Side-chain swaps in a minibinder against an actinomycete phosphopantetheine-binding protein

The starting design was a helical minibinder of 93 residues, modelled with its third helix lying against a phosphopantetheine-binding protein, or one domain of it, from Actinomycetes. Every structure and outcome described here was computed, and none was measured.

Target sequence: MTNTEAALTQAHTRVVGTLSEMIRRDVGALSADKRIVDDLGLDSTSILELLMKLEDEFGVEFDPDTFEPRHFETIGTLTEYVAGQAEEQD

Starting design: SQKETLELFKKLEKILEKMKKKVGVENAKQVENFINKVKASGVITPRIVFNIIILALFALEIAAKKDPKYIKAKNELEAEVDEVHEELKELMR

In silico complex, binder last:
Amino acid sequence: MTNTEAALTQAHTRVVGTLSEMIRRDVGALSADKRIVDDLGLDSTSILELLMKLEDEFGVEFDPDTFEPRHFETIGTLTEYVAGQAEEQD
Amino acid sequence: SQKETLELFKKLEKILEKMKKKVGVENAKQVENFINKVKASGVITPRIVFNIIILALFALEIAAKKDPKYIKAKNELEAEVDEVHEELKELMR
Repeated sequence: MTNTEAALTQAHTRVVGTLSEMIRRDVGALSADKRIVDDLGLDSTSILELLMKLEDEFGVEFDPDTFEPRHFETIGTLTEYVAGQAEEQD
Repeated sequence: SQKETLELFKKLEKILEKMKKKVGVENAKQVENFINKVKASGVITPRIVFNIIILALFALEIAAKKDPKYIKAKNELEAEVDEVHEELKELMR
């Protein structure tokens, strides 16, 4: 596994862990292709809460200049965005 | 500047009123609740404007997913929210 793949795998685990804690449910093994709205059923307030909890988990502030709604389409796209933000701010 | 930030916030308030008319009060409720809390606090920052943009975009997406009759309204209002988002990016640059 490359350094980038290891970083994405670690970020994926942290994203799923944060989501599980936020909704206080066993979300199981969530693959990268799971859709945050369609498959997980989060509403807009919960999505904002998730964003804020991920900021705390990764120790970053998501930059409005780089944020796009498509970043929250799936767990995979969210993981890539969060990992990219964490590396940029380290 | 604070003046520019307040202008963006007022644009989002106008978009909220359009959301209530075009996708229904229930679908706009979470955005409205957040905006009302911001107004009560009296503190409006670029970060708060960003948070309202996020709430609005996802409220529109969810409304259209629950009922396809809202797809046209969602597309139109998303374009307006996207314009405010681009202005915010310029402000924060």

Along binder helix 3, Phe50, Ile54, Leu55, Leu57 and Phe58 covered a largely nonpolar target surface that included Ile47, Leu48, Pro64, Phe67, Pro69 and Phe72. At either end, binder Arg47 and Lys65 formed salt bridges with target Glu55 and Asp38, respectively. From helix 2, Gln30 hydrogen-bonded to target Asp43, Ser44 and Thr45, while helix 4 brought His85, Lys89 and Met92 up to the target loop around Pro64 and Asp65. Each trial was compared with the best design up to that point, called the parent sequence.

1. The swap K89R, on helix 4, was predicted to be harmless but no improvement, and was not kept. Lysine had rested against target Asp65; arginine did the same and added a hydrogen bond to the backbone of target Phe67, which apparently counted for little.

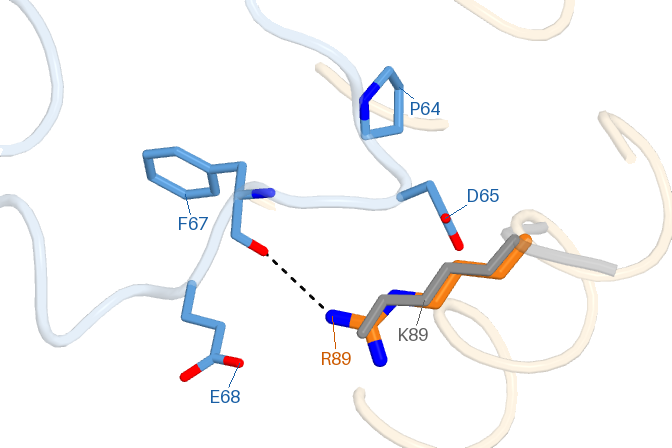
K89R beside target Pro64, Asp65, Phe67 and Glu68, with the old side chain in gray, the new one in orange and target residues in blue. Each close-up shows one of several predicted models, with close polar atoms joined by dashes; the text goes by what most predictions agree on, which may be fewer bonds.

2. Together, L55S and I62V on helix 3 ranked far worse. Leu55 had lain against target Ser44 and Leu48, and Ile62 against target Asp43, but the variant could not be placed reliably on the target. Loss of nonpolar bulk is a plausible cause, though neither swap can be singled out.

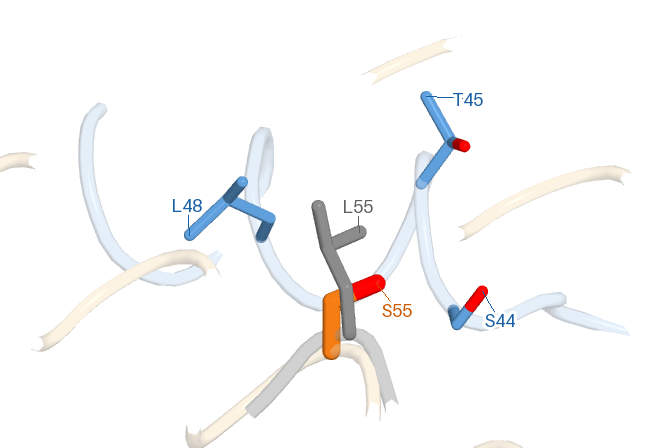
L55S with target Ser44, Thr45 and Leu48.

3. The pair L55A and L57K was predicted to bind worse. These leucines had covered target Ser44 and Leu48 on one side of helix 3 and target Pro69 on the other. With no dependable model of the new complex, it is only an inference that a methyl group and a charged chain replaced that cover poorly.

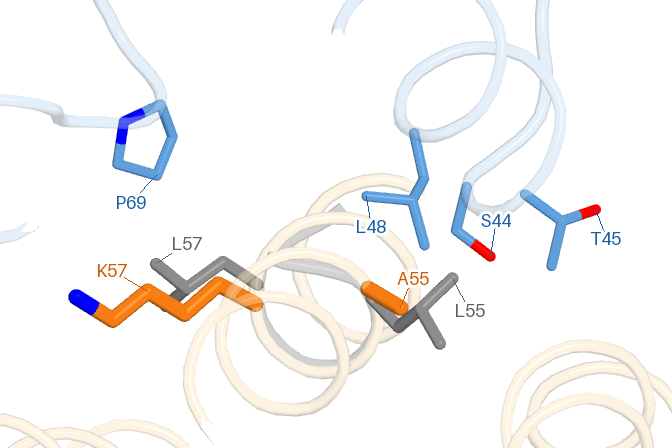
L55A and L57K with target Ser44, Thr45, Leu48 and Pro69.

4. N51Y, on helix 3, ranked far better and gave the new parent sequence. Asparagine had reached only target Leu48, whereas tyrosine lay across Leu48 and Met52 and hydrogen-bonded to target Glu55. A ring tipped with a hydroxyl seems well suited to this greasy patch with an acidic rim. Elsewhere, binder Gln30, Phe34 and Arg47 gained contact with target Thr45, Leu48 and Glu61, respectively, while binder Lys65 lost its packing against target Asp38.

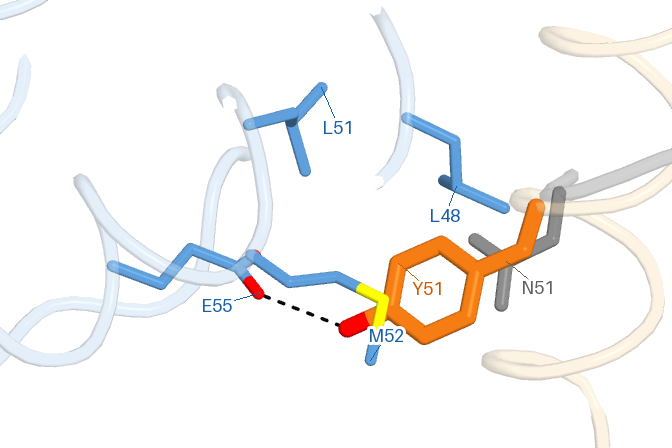
N51Y among target Leu48, Leu51, Met52 and Glu55.

5. One turn along, I54V was predicted to be helpful and was carried forward. In the parent sequence, Ile54 touched only target Phe67; valine kept that contact and added target Leu51. Since the smaller residue reached more, removing a carbon may have let the helix settle more snugly.

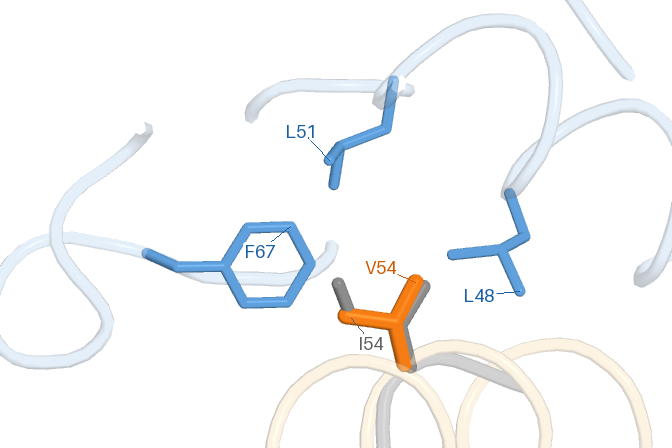
I54V with target Leu48, Leu51 and Phe67.

6. Combining K3E on helix 1 with F58L on helix 3 was predicted to be very harmful. Binder position 3 had no lasting contact with the target in either form. Phe58 had spanned target Ser44, Ile47, Pro69 and Phe72, of which leucine retained only Ile47. The missing ring is the likelier cause, although the swaps were not separated.

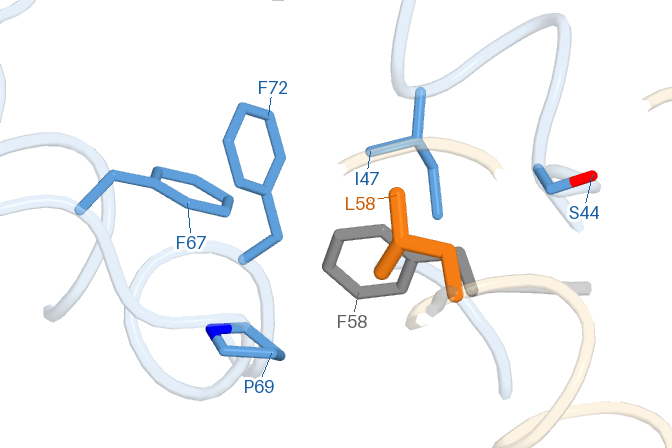
F58L among target Ser44, Ile47, Phe67, Pro69 and Phe72.

7. On helix 4, K89E with M92R ranked far worse. Lys89 had leaned on target Pro64 and Asp65; glutamate kept only Asp65, bringing two negative charges together. Arg92 preserved methionine's contact with target Pro64 and added a salt bridge to target Asp63, and binder Phe50 gained target Leu51. Repulsion may have outweighed these gains, but the arginine could have carried its own cost.

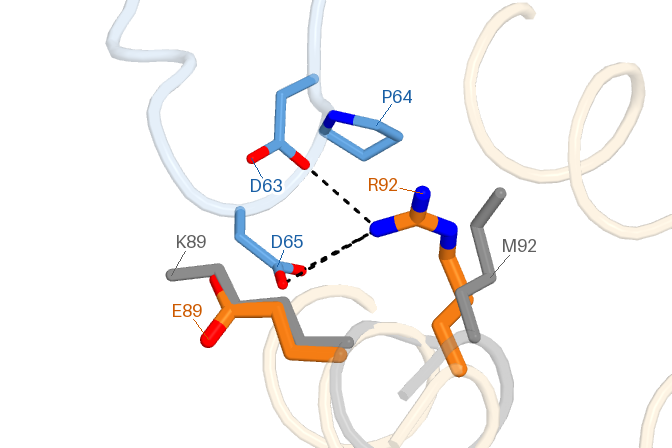
K89E and M92R beside target Asp63, Pro64 and Asp65.

8. The variant carrying F50M and E61W, both on helix 3, was predicted to bind far worse. Phe50 had sat against target Pro64 and Phe67, while binder Glu61 had no stable partner. No trustworthy arrangement of the complex emerged, so contacts cannot tell whether the lost ring, the bulky tryptophan or both were responsible.

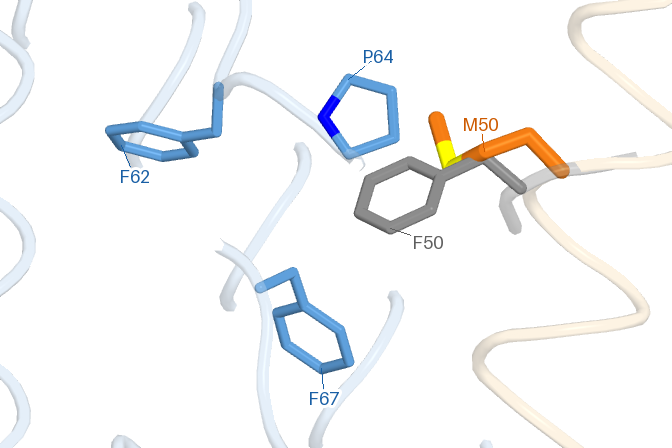
F50M with target Phe62, Pro64 and Phe67.

9. By itself, L57R was predicted to be harmful. Leucine and arginine both lay against target Pro69, so the contacts do not explain the difference. Possibly a compact hydrocarbon suits the proline ring better than a flexible, charged chain.

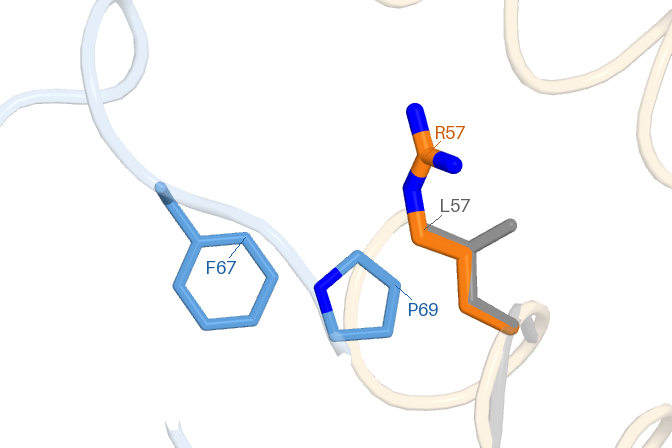
L57R beside target Phe67 and Pro69.

10. Y51E, paired with R93A at the binder's C terminus, ranked worse. Glutamate still touched target Leu48 and Met52 but gave up the tyrosine's contact with target Leu51 and its hydrogen bond to Glu55. Ala93 lost only a glancing contact with target Asp65. The packing that binder Gln30, Phe34 and Arg47 had gained in trial 4 also disappeared, though Phe50, Val54 and Phe58 picked up contacts. This points toward the loss of tyrosine without isolating it.

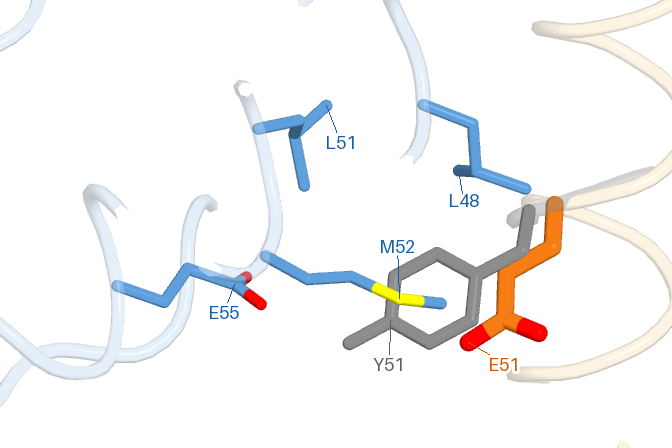
Y51E among target Leu48, Leu51, Met52 and Glu55.

11. L57R together with E61I was predicted to bind better, and both swaps entered the parent sequence. Arg57 met target Pro69 as leucine had, and Ile61 now joined it there, where glutamate had made no regular contact. Binder Phe58 also gained target Phe67, and binder Lys65 gained target Val37. Because L57R alone had ranked worse against the same parent, the credit goes to E61I, probably for adding nonpolar cover over the proline. Ile61 was never tried alongside Leu57.

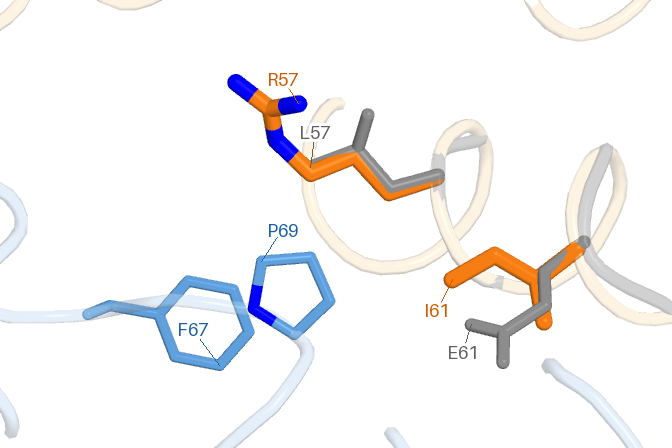
L57R and E61I beside target Phe67 and Pro69.

12. V54W, in the middle of the interface, ranked far worse. Valine had by now nestled among target Leu48, Leu51 and Phe67; tryptophan left the leucines and lay along target Phe67, Glu68 and Pro69. Binder Phe50 gained target Phe62, but both it and Phe58 lost Phe67, and binder Arg57 lost Pro69. The indole seems to have been too large, displacing its neighbours from their partners.

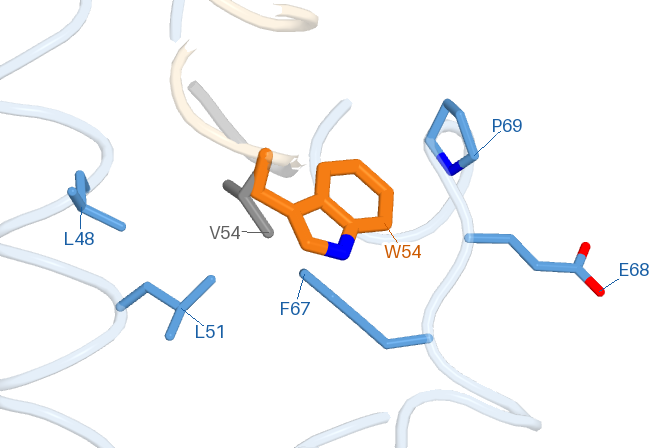
V54W with target Leu48, Leu51, Phe67, Glu68 and Pro69.

13. F34L on helix 2 and L55F on helix 3 were jointly predicted to be very harmful. Leu34 only grazed target Leu48, which the phenylalanine had rested on. Phe55 kept target Ser44 and Leu48 and extended to Thr45, while binder Gln30 lost its packing against target Asp43 and its backbone hydrogen bonds to Ser44 and Thr45. The new ring may have crowded Gln30, though either swap could have contributed.

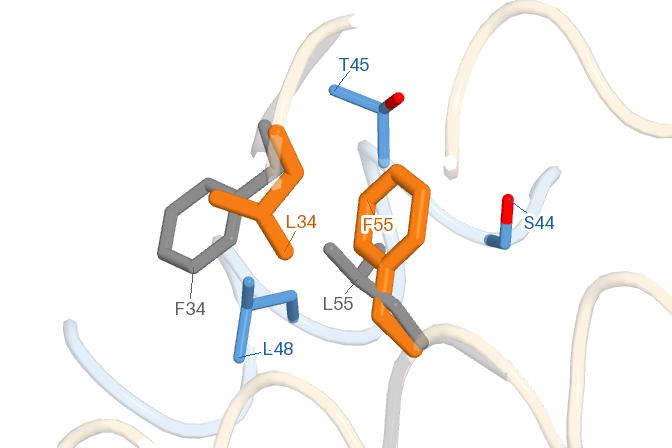
L55F and F34L with target Ser44, Thr45 and Leu48.

14. Q30D ranked about level with the parent sequence, which stayed unchanged. Aspartate retained hydrogen bonds to target Ser44 and Thr45, including the Thr45 backbone. It lost those to target Asp43 and the Ser44 backbone, and placed its charge near that of Asp43. The surviving bonds may be the ones that matter, or this edge of the site may simply be forgiving.

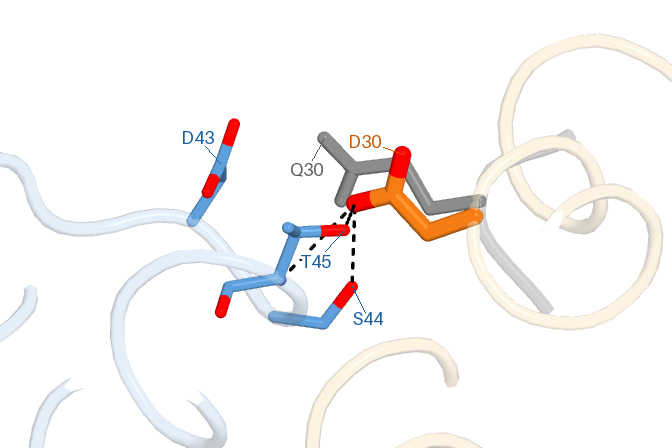
Q30D beside target Asp43, Ser44 and Thr45.

15. With F50P, the design was predicted to bind far worse. The ring that had met target Pro64 and Phe67 was gone, and the binder found no convincing position on the target. Proline also lacks the backbone amide hydrogen used in helical bonding, so it may have disturbed helix 3.

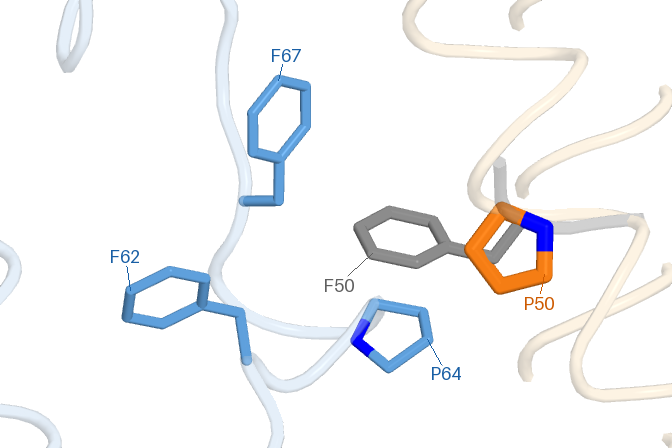
F50P, laid onto the earlier design's pose, with target Phe62, Pro64 and Phe67.

16. K89R, now made in the updated parent sequence, was again predicted to be harmless and was not adopted. Lysine had touched target Pro64 and Asp65; arginine hydrogen-bonded to the Pro64 backbone and both touched and formed a salt bridge with Asp65. Such polar bonds compete with water, which may explain the lack of gain.

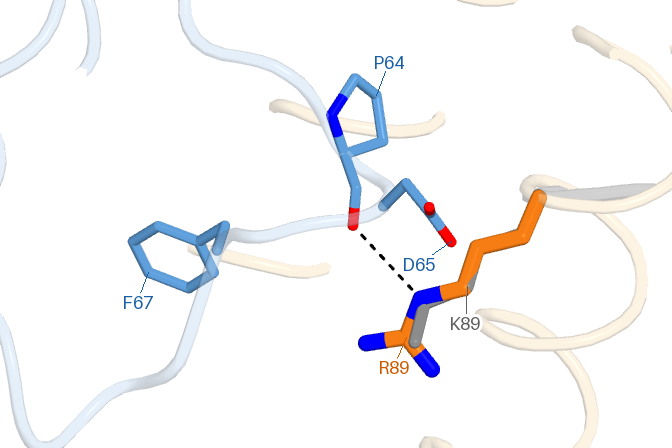
K89R beside target Pro64, Asp65 and Phe67.

17. F50Y combined with K89R ranked far worse. Tyrosine kept phenylalanine's contacts with target Pro64 and Phe67. Arg89 left Pro64 and bonded to the side chain and backbone of target Asp65, and binder Leu88 also lost Pro64. As K89R alone was neutral, F50Y is the probable cause. The contacts explain little, but a hydroxyl could be costly to bury here.

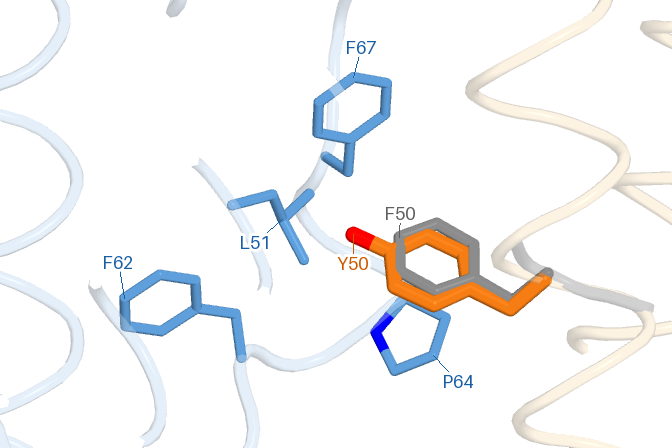
F50Y among target Leu51, Phe62, Pro64 and Phe67.

18. The single swap F50L was predicted to be very harmful. Leucine held on to target Pro64 but no longer reached Phe67; binder Val54 also lost target Leu51, and binder Leu88 lost Pro64. Being nonpolar was apparently not enough, and the ring's size and shape probably helped seat the surrounding residues.

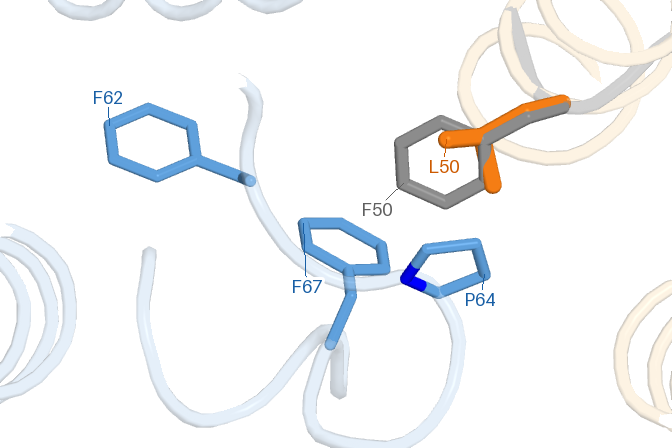
F50L with target Phe62, Pro64 and Phe67.

The best design overall came from trial 11 and carried N51Y, I54V, L57R and E61I. It ranked far better than the start, and its interface was predicted with confidence.

Final design: SQKETLELFKKLEKILEKMKKKVGVENAKQVENFINKVKASGVITPRIVFYIIVLARFALIIAAKKDPKYIKAKNELEAEVDEVHEELKELMR

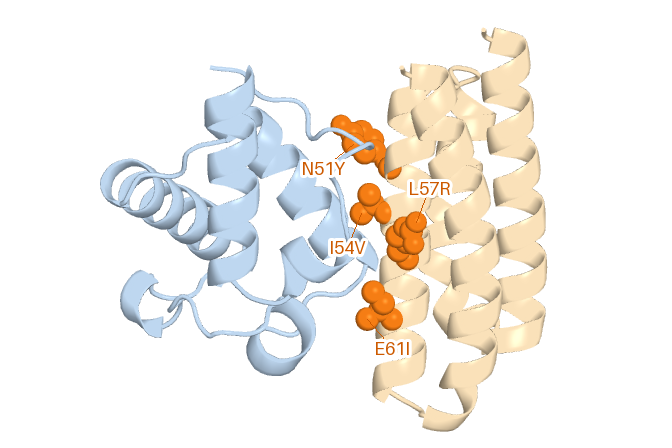
The whole final complex, with the target in pale blue, the binder in pale orange and the side chains that differ from the start as orange spheres.

Against this target, the predictions favor a closely fitted nonpolar face on binder helix 3. They favor phenylalanine at position 50, against target Pro64 and Phe67, and tyrosine at 51, covering target Leu48, Leu51 and Met52 while bonding to Glu55. Binder position 54 did best with a small valine, and 61 with isoleucine over target Pro69. Binder Leu55 and Phe58 also look worth keeping, though they were changed only in paired swaps. Arg57 came along with Ile61 and showed no merit of its own.

At the margins, the predictions accept glutamine or aspartate at binder position 30, facing target Ser44 and Thr45, and lysine or arginine at 89, facing target Asp65, with no reward for arginine's extra bonds. They argue against replacing Phe50, even with tyrosine, and against a bulky residue at 54. More tentatively, they disfavor shrinking or enlarging Leu55, removing the ring at 58, and placing an acid at 51 or 89, where the target already presents negative charge.